The target is a HAMP domain-containing histidine kinase from Deferribacter.

Target sequence: MDNWNILKEINNYFLHNIRTQLSIIISGIELLDFDEEFENLRDSISFSAFLLDIYDALMGNLLDILTNKIQAETTLFELSDPVEKLIGMFNSFKSNNVKFILEKKENCKVKLNLYVFKNVIGVLLAECVKESFGEVKIEVDKMSVNLLVDGDKLNSFLFKINNLLEKYNISIYKNGYVKVKVL

Starting minibinder: GNEQFLEKLNEFAAQAIRQEHLQLVMKYIRVAKAKIEKLEREGKPSYAEAIRILQGILKTLEKAEARLRAQ

Folding the sequences together gives this model.
């Protein structure tokens, strides 16, 4: 893997997505003086701020890996817990056009960097929103989180970063669906 | 060594990406602050909710700024 090529792809992928969310926020700010449907505008701005935070966080994790600033801390947690929390957060926004449904096939405790894991799942959910999949079933199984969507419709960048994410014992695969494998 | 040189290039490139991101975030912090100041000067009671939303956006952007500066 050529580090210069992956840095260029990080720049293109993340700054594009960050700029997109900032543009939505700025457009919303400009409309605040005139909006008779204020609650809808508030929700849209809040959702974009939420997505911005998710893209920013994973970008930071990847740049840290590439500059040898890997955080070694790990947390013992039930694999489904952060996934369920993220799904709840995404589903709470009216501006989110995708409904995420959690199915706990098998529950397991894992010892990982919880922050990085949450950010990986968060970006994958954000990509599902970008693709407007409608309804997305997410299965938590032994050592895996499966997004039952066609992985070929997601940005190919997400499948090129496994060598980086493996530093945190996380890998993203596609085979008719998207599998996030841990450990 | 060659490995030390490549590591320095990665650091420069990562720093350039972080700096571009930081400049983008700082631009929108300035926009949010300017809008809050405008609404506060006009002082209409109906602006209270808009100001609260903008303050929330500003907090999110400032968190991103702090993260980028710490890296």
């Amino acid at each position: 893997m050529d580090n210069w090529n992956i840095l260029k792809e990080i720049n293109n992928y993340f700054l594009h997505n960050i700029r997109t969310q900032l543009s939505i926020i700025i457009s919303g700010i400009e409309l605040l003086d005139f909006d008779e449907e204020f609650e809808n505008l508030r929700d849209s701005i809040s959702f974009s701020a939420f997505l911005l935070d998710i893209y920013d966080a994973l970008m930071g994790n990847l740049l840290d890996i590439l500059t040898n600033k890997i955080q070694a801390e790990t947390t013992l947690f039930e694999l489904s817990d952060p996934v369920e929390k993220l799904i709840g957060m995404f589903n709470s926004f009216k501006s989110n056009n995708v409904k995420f449904i959690l199915e706990k096939k098998e529950n397991c405790k894992v010892k990982l960097n919880l922050y990085v894991f949450k950010n990986v799942i968060g970006v994958l959910l954000a990509e599902c929103v970008k693709e407007s999949f409608g309804e997305v079933k997410i299965e938590v199984d032994k050592m895996s989180v499966n997004l039952l969507v066609d992985g070929d419709k997601l940005n190919s960048f997400l499948f090129k970063i496994n060598n980086l994410l493996e530093k945190y014992n996380i890998s993203i695969y596609k085979n008719g669906y998207v599998k996030v494998k841990v450990l | 060594g060659n490995e030390q040189f490549l590591e320095k290039l990665n650091e420069f490139a990562a720093q350039a990406i972080r700096q571009e991101h930081l400049q983008l975030v700082m631009k929108y912090i300035r926009v949010a602050k300017a809008k809050i100041e405008k609404l506060e000067r006009e002082g209409k009671p109906s602006y209270a909710e808009a100001i609260r939303i903008l303050q929330g956006i500003l907090k999110t952007l400032e968190k991103a700024e702090a993260r980028l500066r710490a890296q």

Every structure and binding effect described here is a computed prediction, and nothing has been measured.

The first variant changes the binder's Ile57 to Met and Arg67 to Glu, and predicted affinity is lower than for the starting design, our reference. No reliable pose emerges. In the reference, Ile57 rests on the target's Ile25, Ile29 and Ile45, while Arg67 forms salt bridges with the target's Asp53 and Asp56. Putting a negative charge beside those aspartates is a likely cause, though the methionine may contribute.

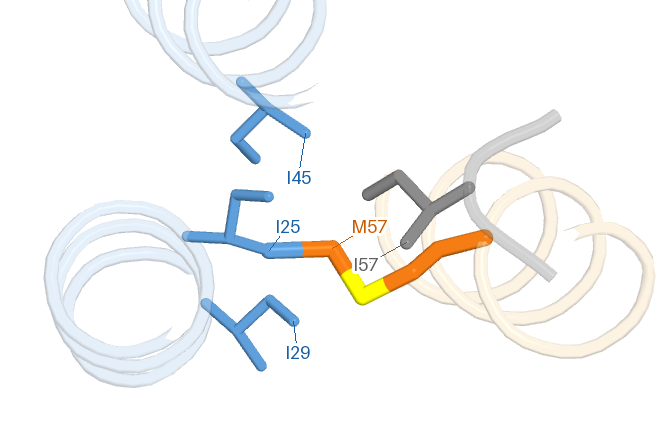
Ile57 to Met beside the target's Ile25, Ile29 and Ile45, with the old side chain gray, the new one orange and target residues blue. Each close-up shows one of several predicted models, with close polar atoms joined by dashes; some don't hold up in repeat predictions, and the text doesn't count them.

With Ala64 to Val, in the binder's second helix, the modelled interface improves greatly. Alanine hardly reaches the target's Asp56, whereas valine packs against it, probably filling spare room. The binder's His21 gives up its hydrogen bond to that aspartate, but the gain comes regardless. This becomes the reference.

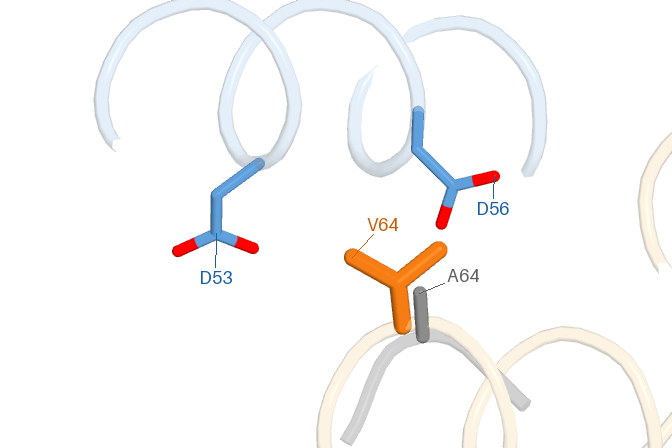
Ala64 to Val, with the target's Asp53 and Asp56.

Next we pair Leu24 to Ile with Val64 to Thr, and the variant is far inferior by the score. The pose shifts. Position 24, in the first helix, keeps the target's Arg19 but trades Leu22 for Leu15. Threonine is shaped like valine, yet with a hydroxyl in place of a methyl it only grazes the target's Asp56. Position 64 may need nonpolar bulk, although either substitution could be responsible.

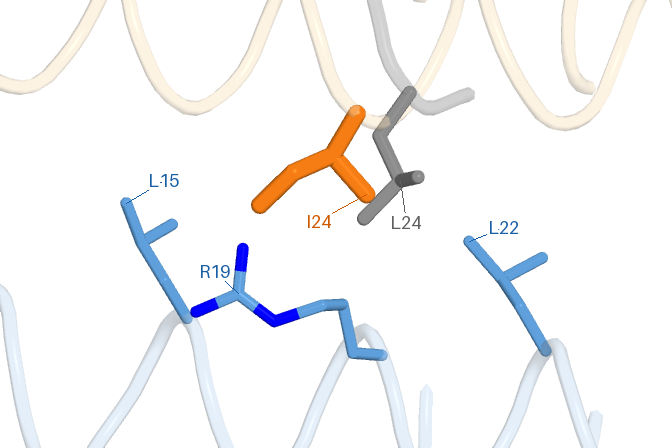
Leu24 to Ile, with the target's Leu15, Arg19 and Leu22.

Changing Arg67 to Tyr and Leu68 to Ser makes the modelled interface deteriorate sharply, leaving no trustworthy pose. In the reference, the arginine pairs with both target aspartates, packs on the target's Ala57, and hydrogen-bonds to its Tyr115 and the backbone of its Asp53. The binder's Leu68 leans on the target's Asp56. Tyrosine lacks the charge and serine the bulk, so this end of the helix plausibly loses its anchor.

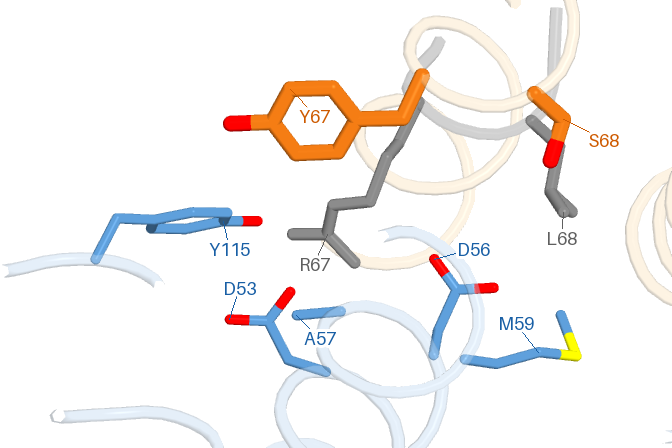
Arg67 to Tyr and Leu68 to Ser, with the target's Asp53, Asp56, Ala57 and Tyr115.

Predicted affinity is lower with Lys35 to Met, in the binder's first helix. Both side chains pack on the target's Ile29, but only lysine also hydrogen-bonds to that residue's backbone and forms a salt bridge with Asp33 in a target loop. The charged tip therefore seems to matter.

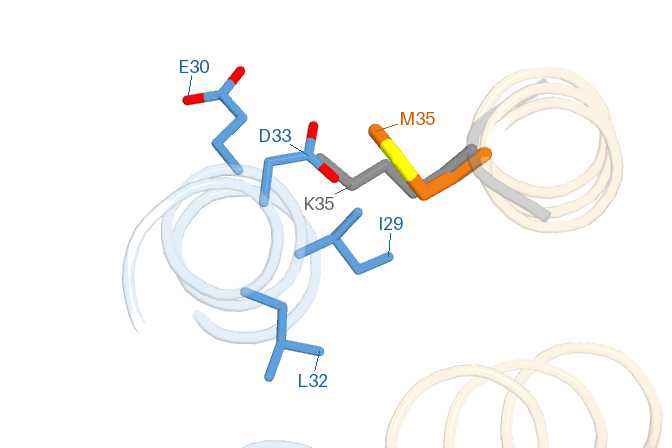
Lys35 to Met, with the target's Ile29, Glu30, Leu32 and Asp33.

Ile53 to Leu, in the second helix, gives a variant that is superior by the score. Isoleucine packs only against the target's Arg42 in the reference, while leucine also reaches its Leu32 and Phe38. Branching farther from the backbone apparently suits this hydrophobic patch. We carry Leu53 forward alongside Val64.

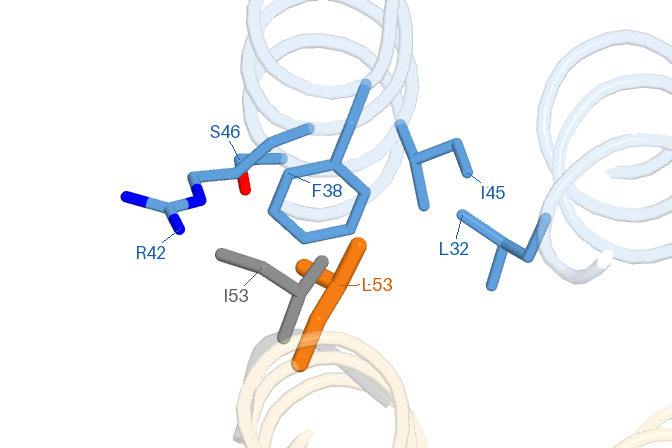
Ile53 to Leu, with the target's Leu32, Phe38 and Arg42.

After Arg18 to Val, predicted affinity is essentially unchanged. This first-helix position loses a salt bridge with the target's Asp64 and most of its contact with Leu63. The binder's Gln71 picks up a hydrogen bond to that same aspartate, which may compensate. The reference keeps Arg18.

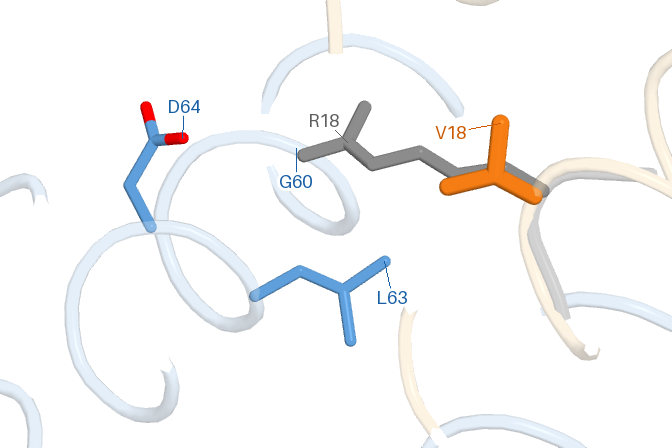
Arg18 to Val, with the target's Gly60, Leu63 and Asp64.

When we combine Tyr28 to Phe with Leu53 to Asp, the modelled interface deteriorates. Phenylalanine keeps tyrosine's contacts with the target's Leu22 and Ile26. Aspartate gains a salt bridge with the target's Arg42 but lets go of Leu32 and Phe38. The contacts point to position 53, where an ion pair seems a poor exchange for hydrophobic packing, though the two substitutions are not tested apart.

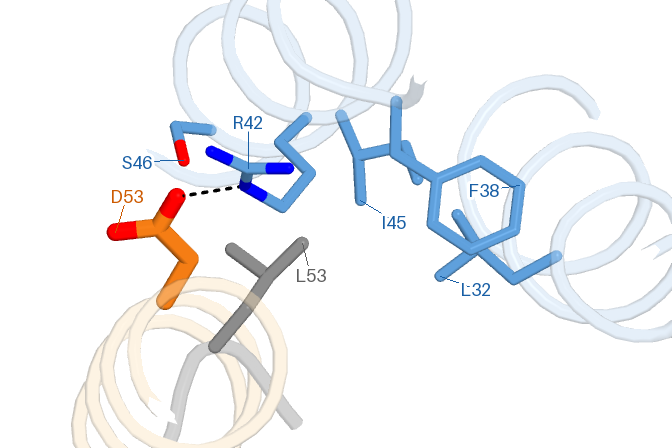
Leu53 to Asp, with the target's Leu32, Phe38 and Arg42.

Asn10 to Ile and Tyr28 to Thr, both in the first helix, together give higher predicted affinity. Where asparagine touches the target's Leu7, isoleucine meets its Asn3, Trp4 and Leu66, a largely nonpolar setting. The smaller threonine keeps the target's Leu22 and Ile26 and adds Ile25, and the binder's Val64 now also reaches the target's Leu52. Closer hydrophobic packing could explain the gain, but we cannot divide the credit. Both substitutions enter the reference.

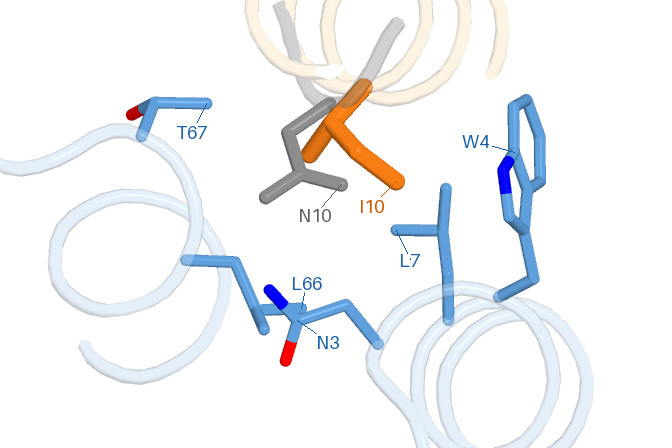
Asn10 to Ile, with the target's Asn3, Trp4, Leu7 and Leu66.

A variant carrying Leu9 to Arg and Arg18 to Val is level with the reference by the score. Position 9 largely withdraws from the target's Trp4. Position 18 again loses its salt bridge to the target's Asp64, and again the binder's Gln71 bonds there instead. Neither original side chain appears essential, but the reference stays.

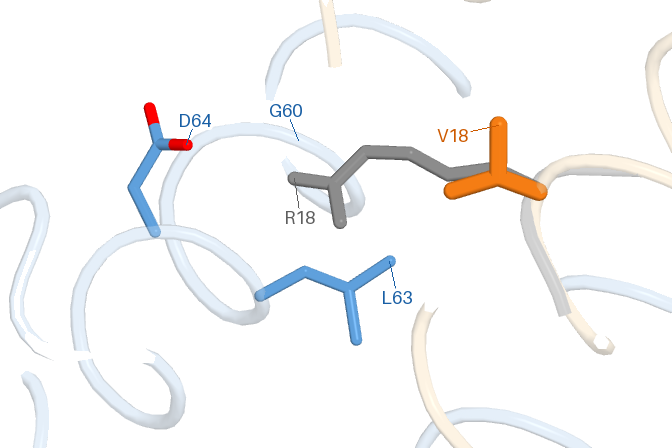
Arg18 to Val, with the target's Gly60, Leu63 and Asp64.

For His21 to Asn with Lys35 to Tyr, predicted affinity is much lower, and the binder cannot be placed with confidence. In the reference, the histidine sits against the target's Leu15, Ile18 and Met59, a hydrophobic surface that a small amide would probably cover poorly. Tyrosine, meanwhile, cannot reproduce lysine's salt bridge with the target's Asp33. Either loss, or both, may be at work.

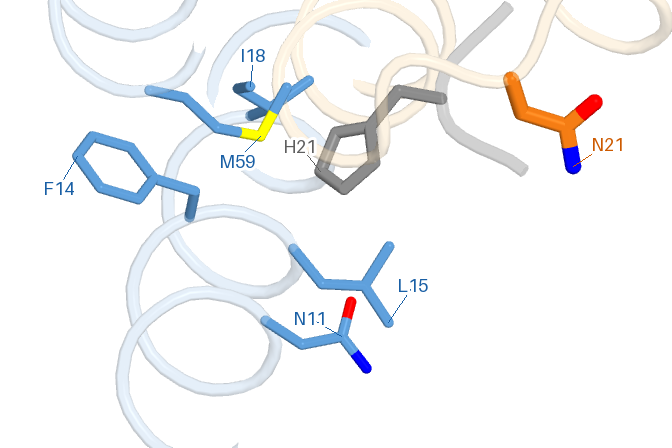
His21 to Asn, overlaid on the reference pose, with the target's Leu15, Ile18 and Met59.

Ile57 to Leu leaves the modelled interface about as good as before. Isoleucine here touches the target's Ile45, and leucine adds its Ile25 and Ile29. The contacts do not explain why this brings no gain, and we keep isoleucine.

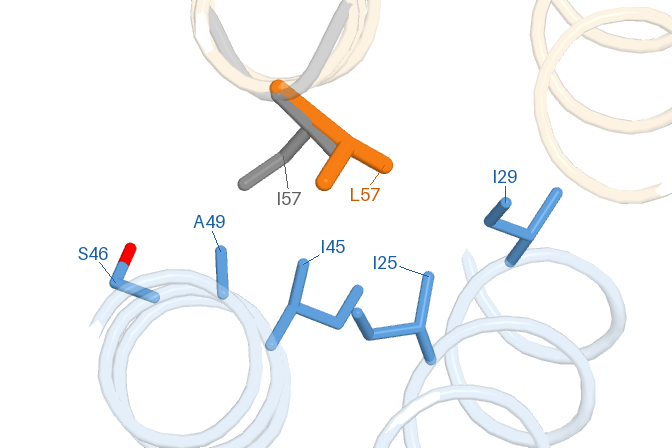
Ile57 to Leu, with the target's Ile25, Ile29 and Ile45.

Shortening the binder's Glu49 to Asp makes no real difference to predicted affinity. Both residues pack on the target's Phe38. Aspartate loses the salt bridge with the target's Arg42 but also escapes the like charge of its Glu39, so the effects may cancel. Glu49 stays.

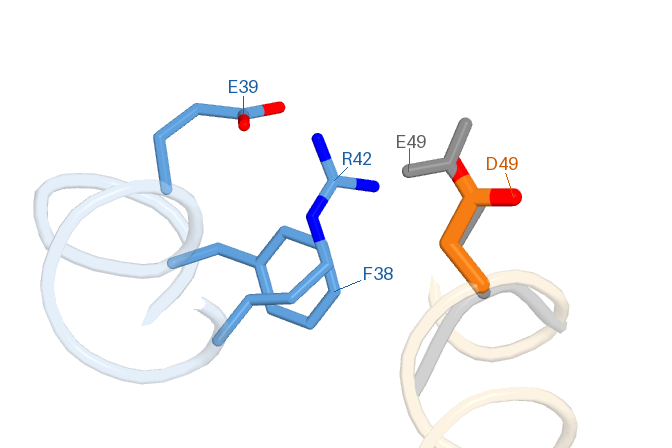
Glu49 to Asp, with the target's Phe38, Glu39 and Arg42.

With Leu6 to Met and Leu24 to Lys, the modelled interface holds steady. Position 6 goes from brushing the target's Trp4 to having no consistent contact. Lysine replaces packing on the target's Arg19 with a nearby like charge, which ought to be unfavorable, but new contact between the binder's Val25 and the target's Leu22 may offset it. Neither substitution is kept.

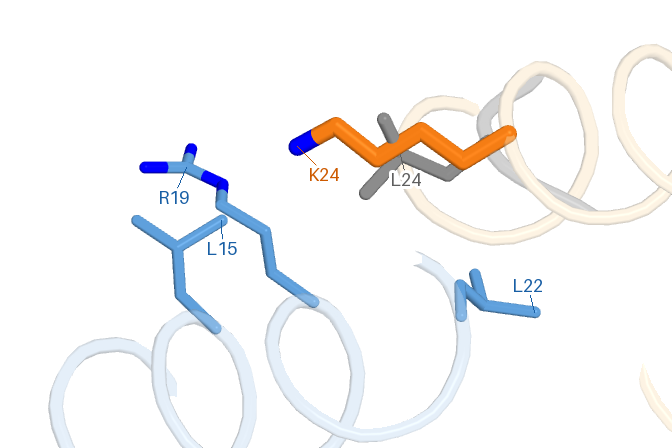
Leu24 to Lys, with the target's Leu15, Arg19 and Leu22.

Ile10 to Tyr is comparable to the reference by the score. The ring keeps the target's Asn3 and Trp4 and exchanges Leu66 for Leu7, which the binder's Ile17 stops touching. This site seems to accept either aliphatic or aromatic bulk, and Ile10 remains.

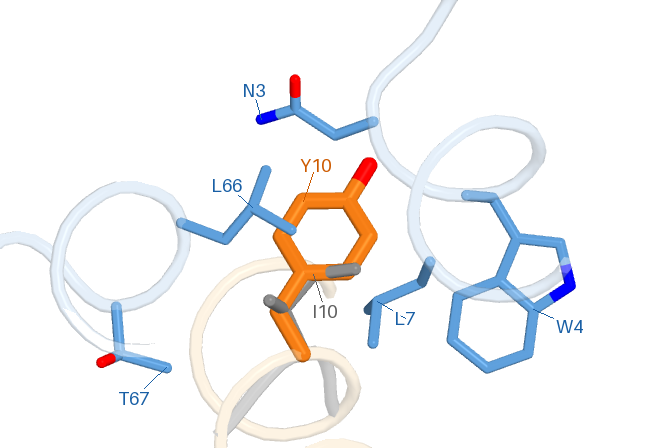
Ile10 to Tyr, with the target's Asn3, Trp4, Leu7 and Leu66.

Putting Arg18 to Tyr together with Leu24 to Val leaves predicted affinity about the same. Tyrosine retains packing on the target's Leu63 without the salt bridge to Asp64, while valine contacts the target's Leu22 instead of Arg19. Both positions look tolerant, and the reference stands.

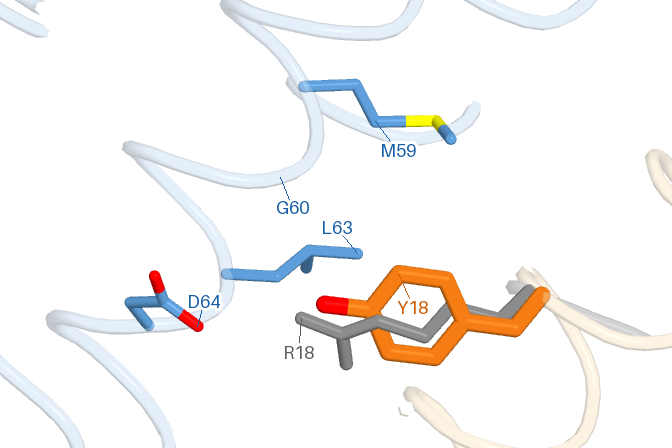
Arg18 to Tyr, with the target's Leu63 and Asp64.

The best design overall thus carries Asn10 to Ile, Tyr28 to Thr, Ile53 to Leu and Ala64 to Val. It has a confidently modelled interface and is far superior to the start by the score.

Final sequence: GNEQFLEKLIEFAAQAIRQEHLQLVMKTIRVAKAKIEKLEREGKPSYAEAIRLLQGILKTLEKVEARLRAQ

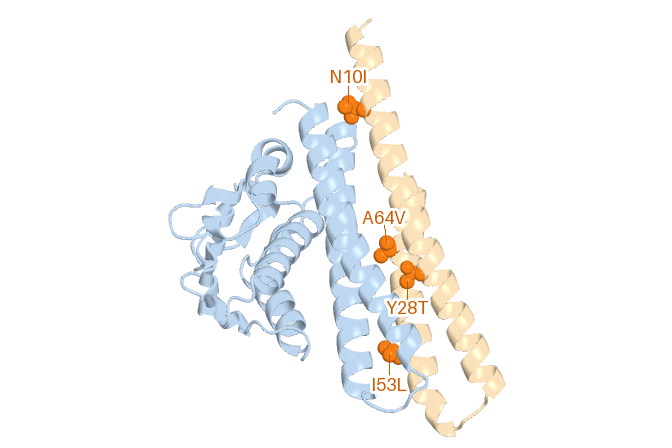
The final complex, with the target pale blue, the binder pale orange and the side chains that differ from the start as orange spheres.

For this target, the predictions favor well-fitted nonpolar side chains along both binder helices. The clearest cases are valine at binder position 64, against the target's Leu52 and Asp56, and leucine at 53, against its Leu32 and Phe38. Isoleucine at 10 and threonine at 28 are favored as a pair, with tyrosine also accepted at 10, and either isoleucine or leucine serves at 57.

They also favor positive charge at particular sites: the binder's Lys35 by the target's Asp33, and probably its Arg67 by the target's Asp53 and Asp56. The binder's His21 and Leu68 are worth retaining, though the evidence for them, as for Arg67, comes from paired substitutions.

Avoid removing those charges, and be wary of polar replacements at binder positions 53 and 64 or of isoleucine at 24. Positions 6, 9, 18 and 49 look more forgiving, and the salt bridges at 18 and 49 can be given up with little change in predicted affinity.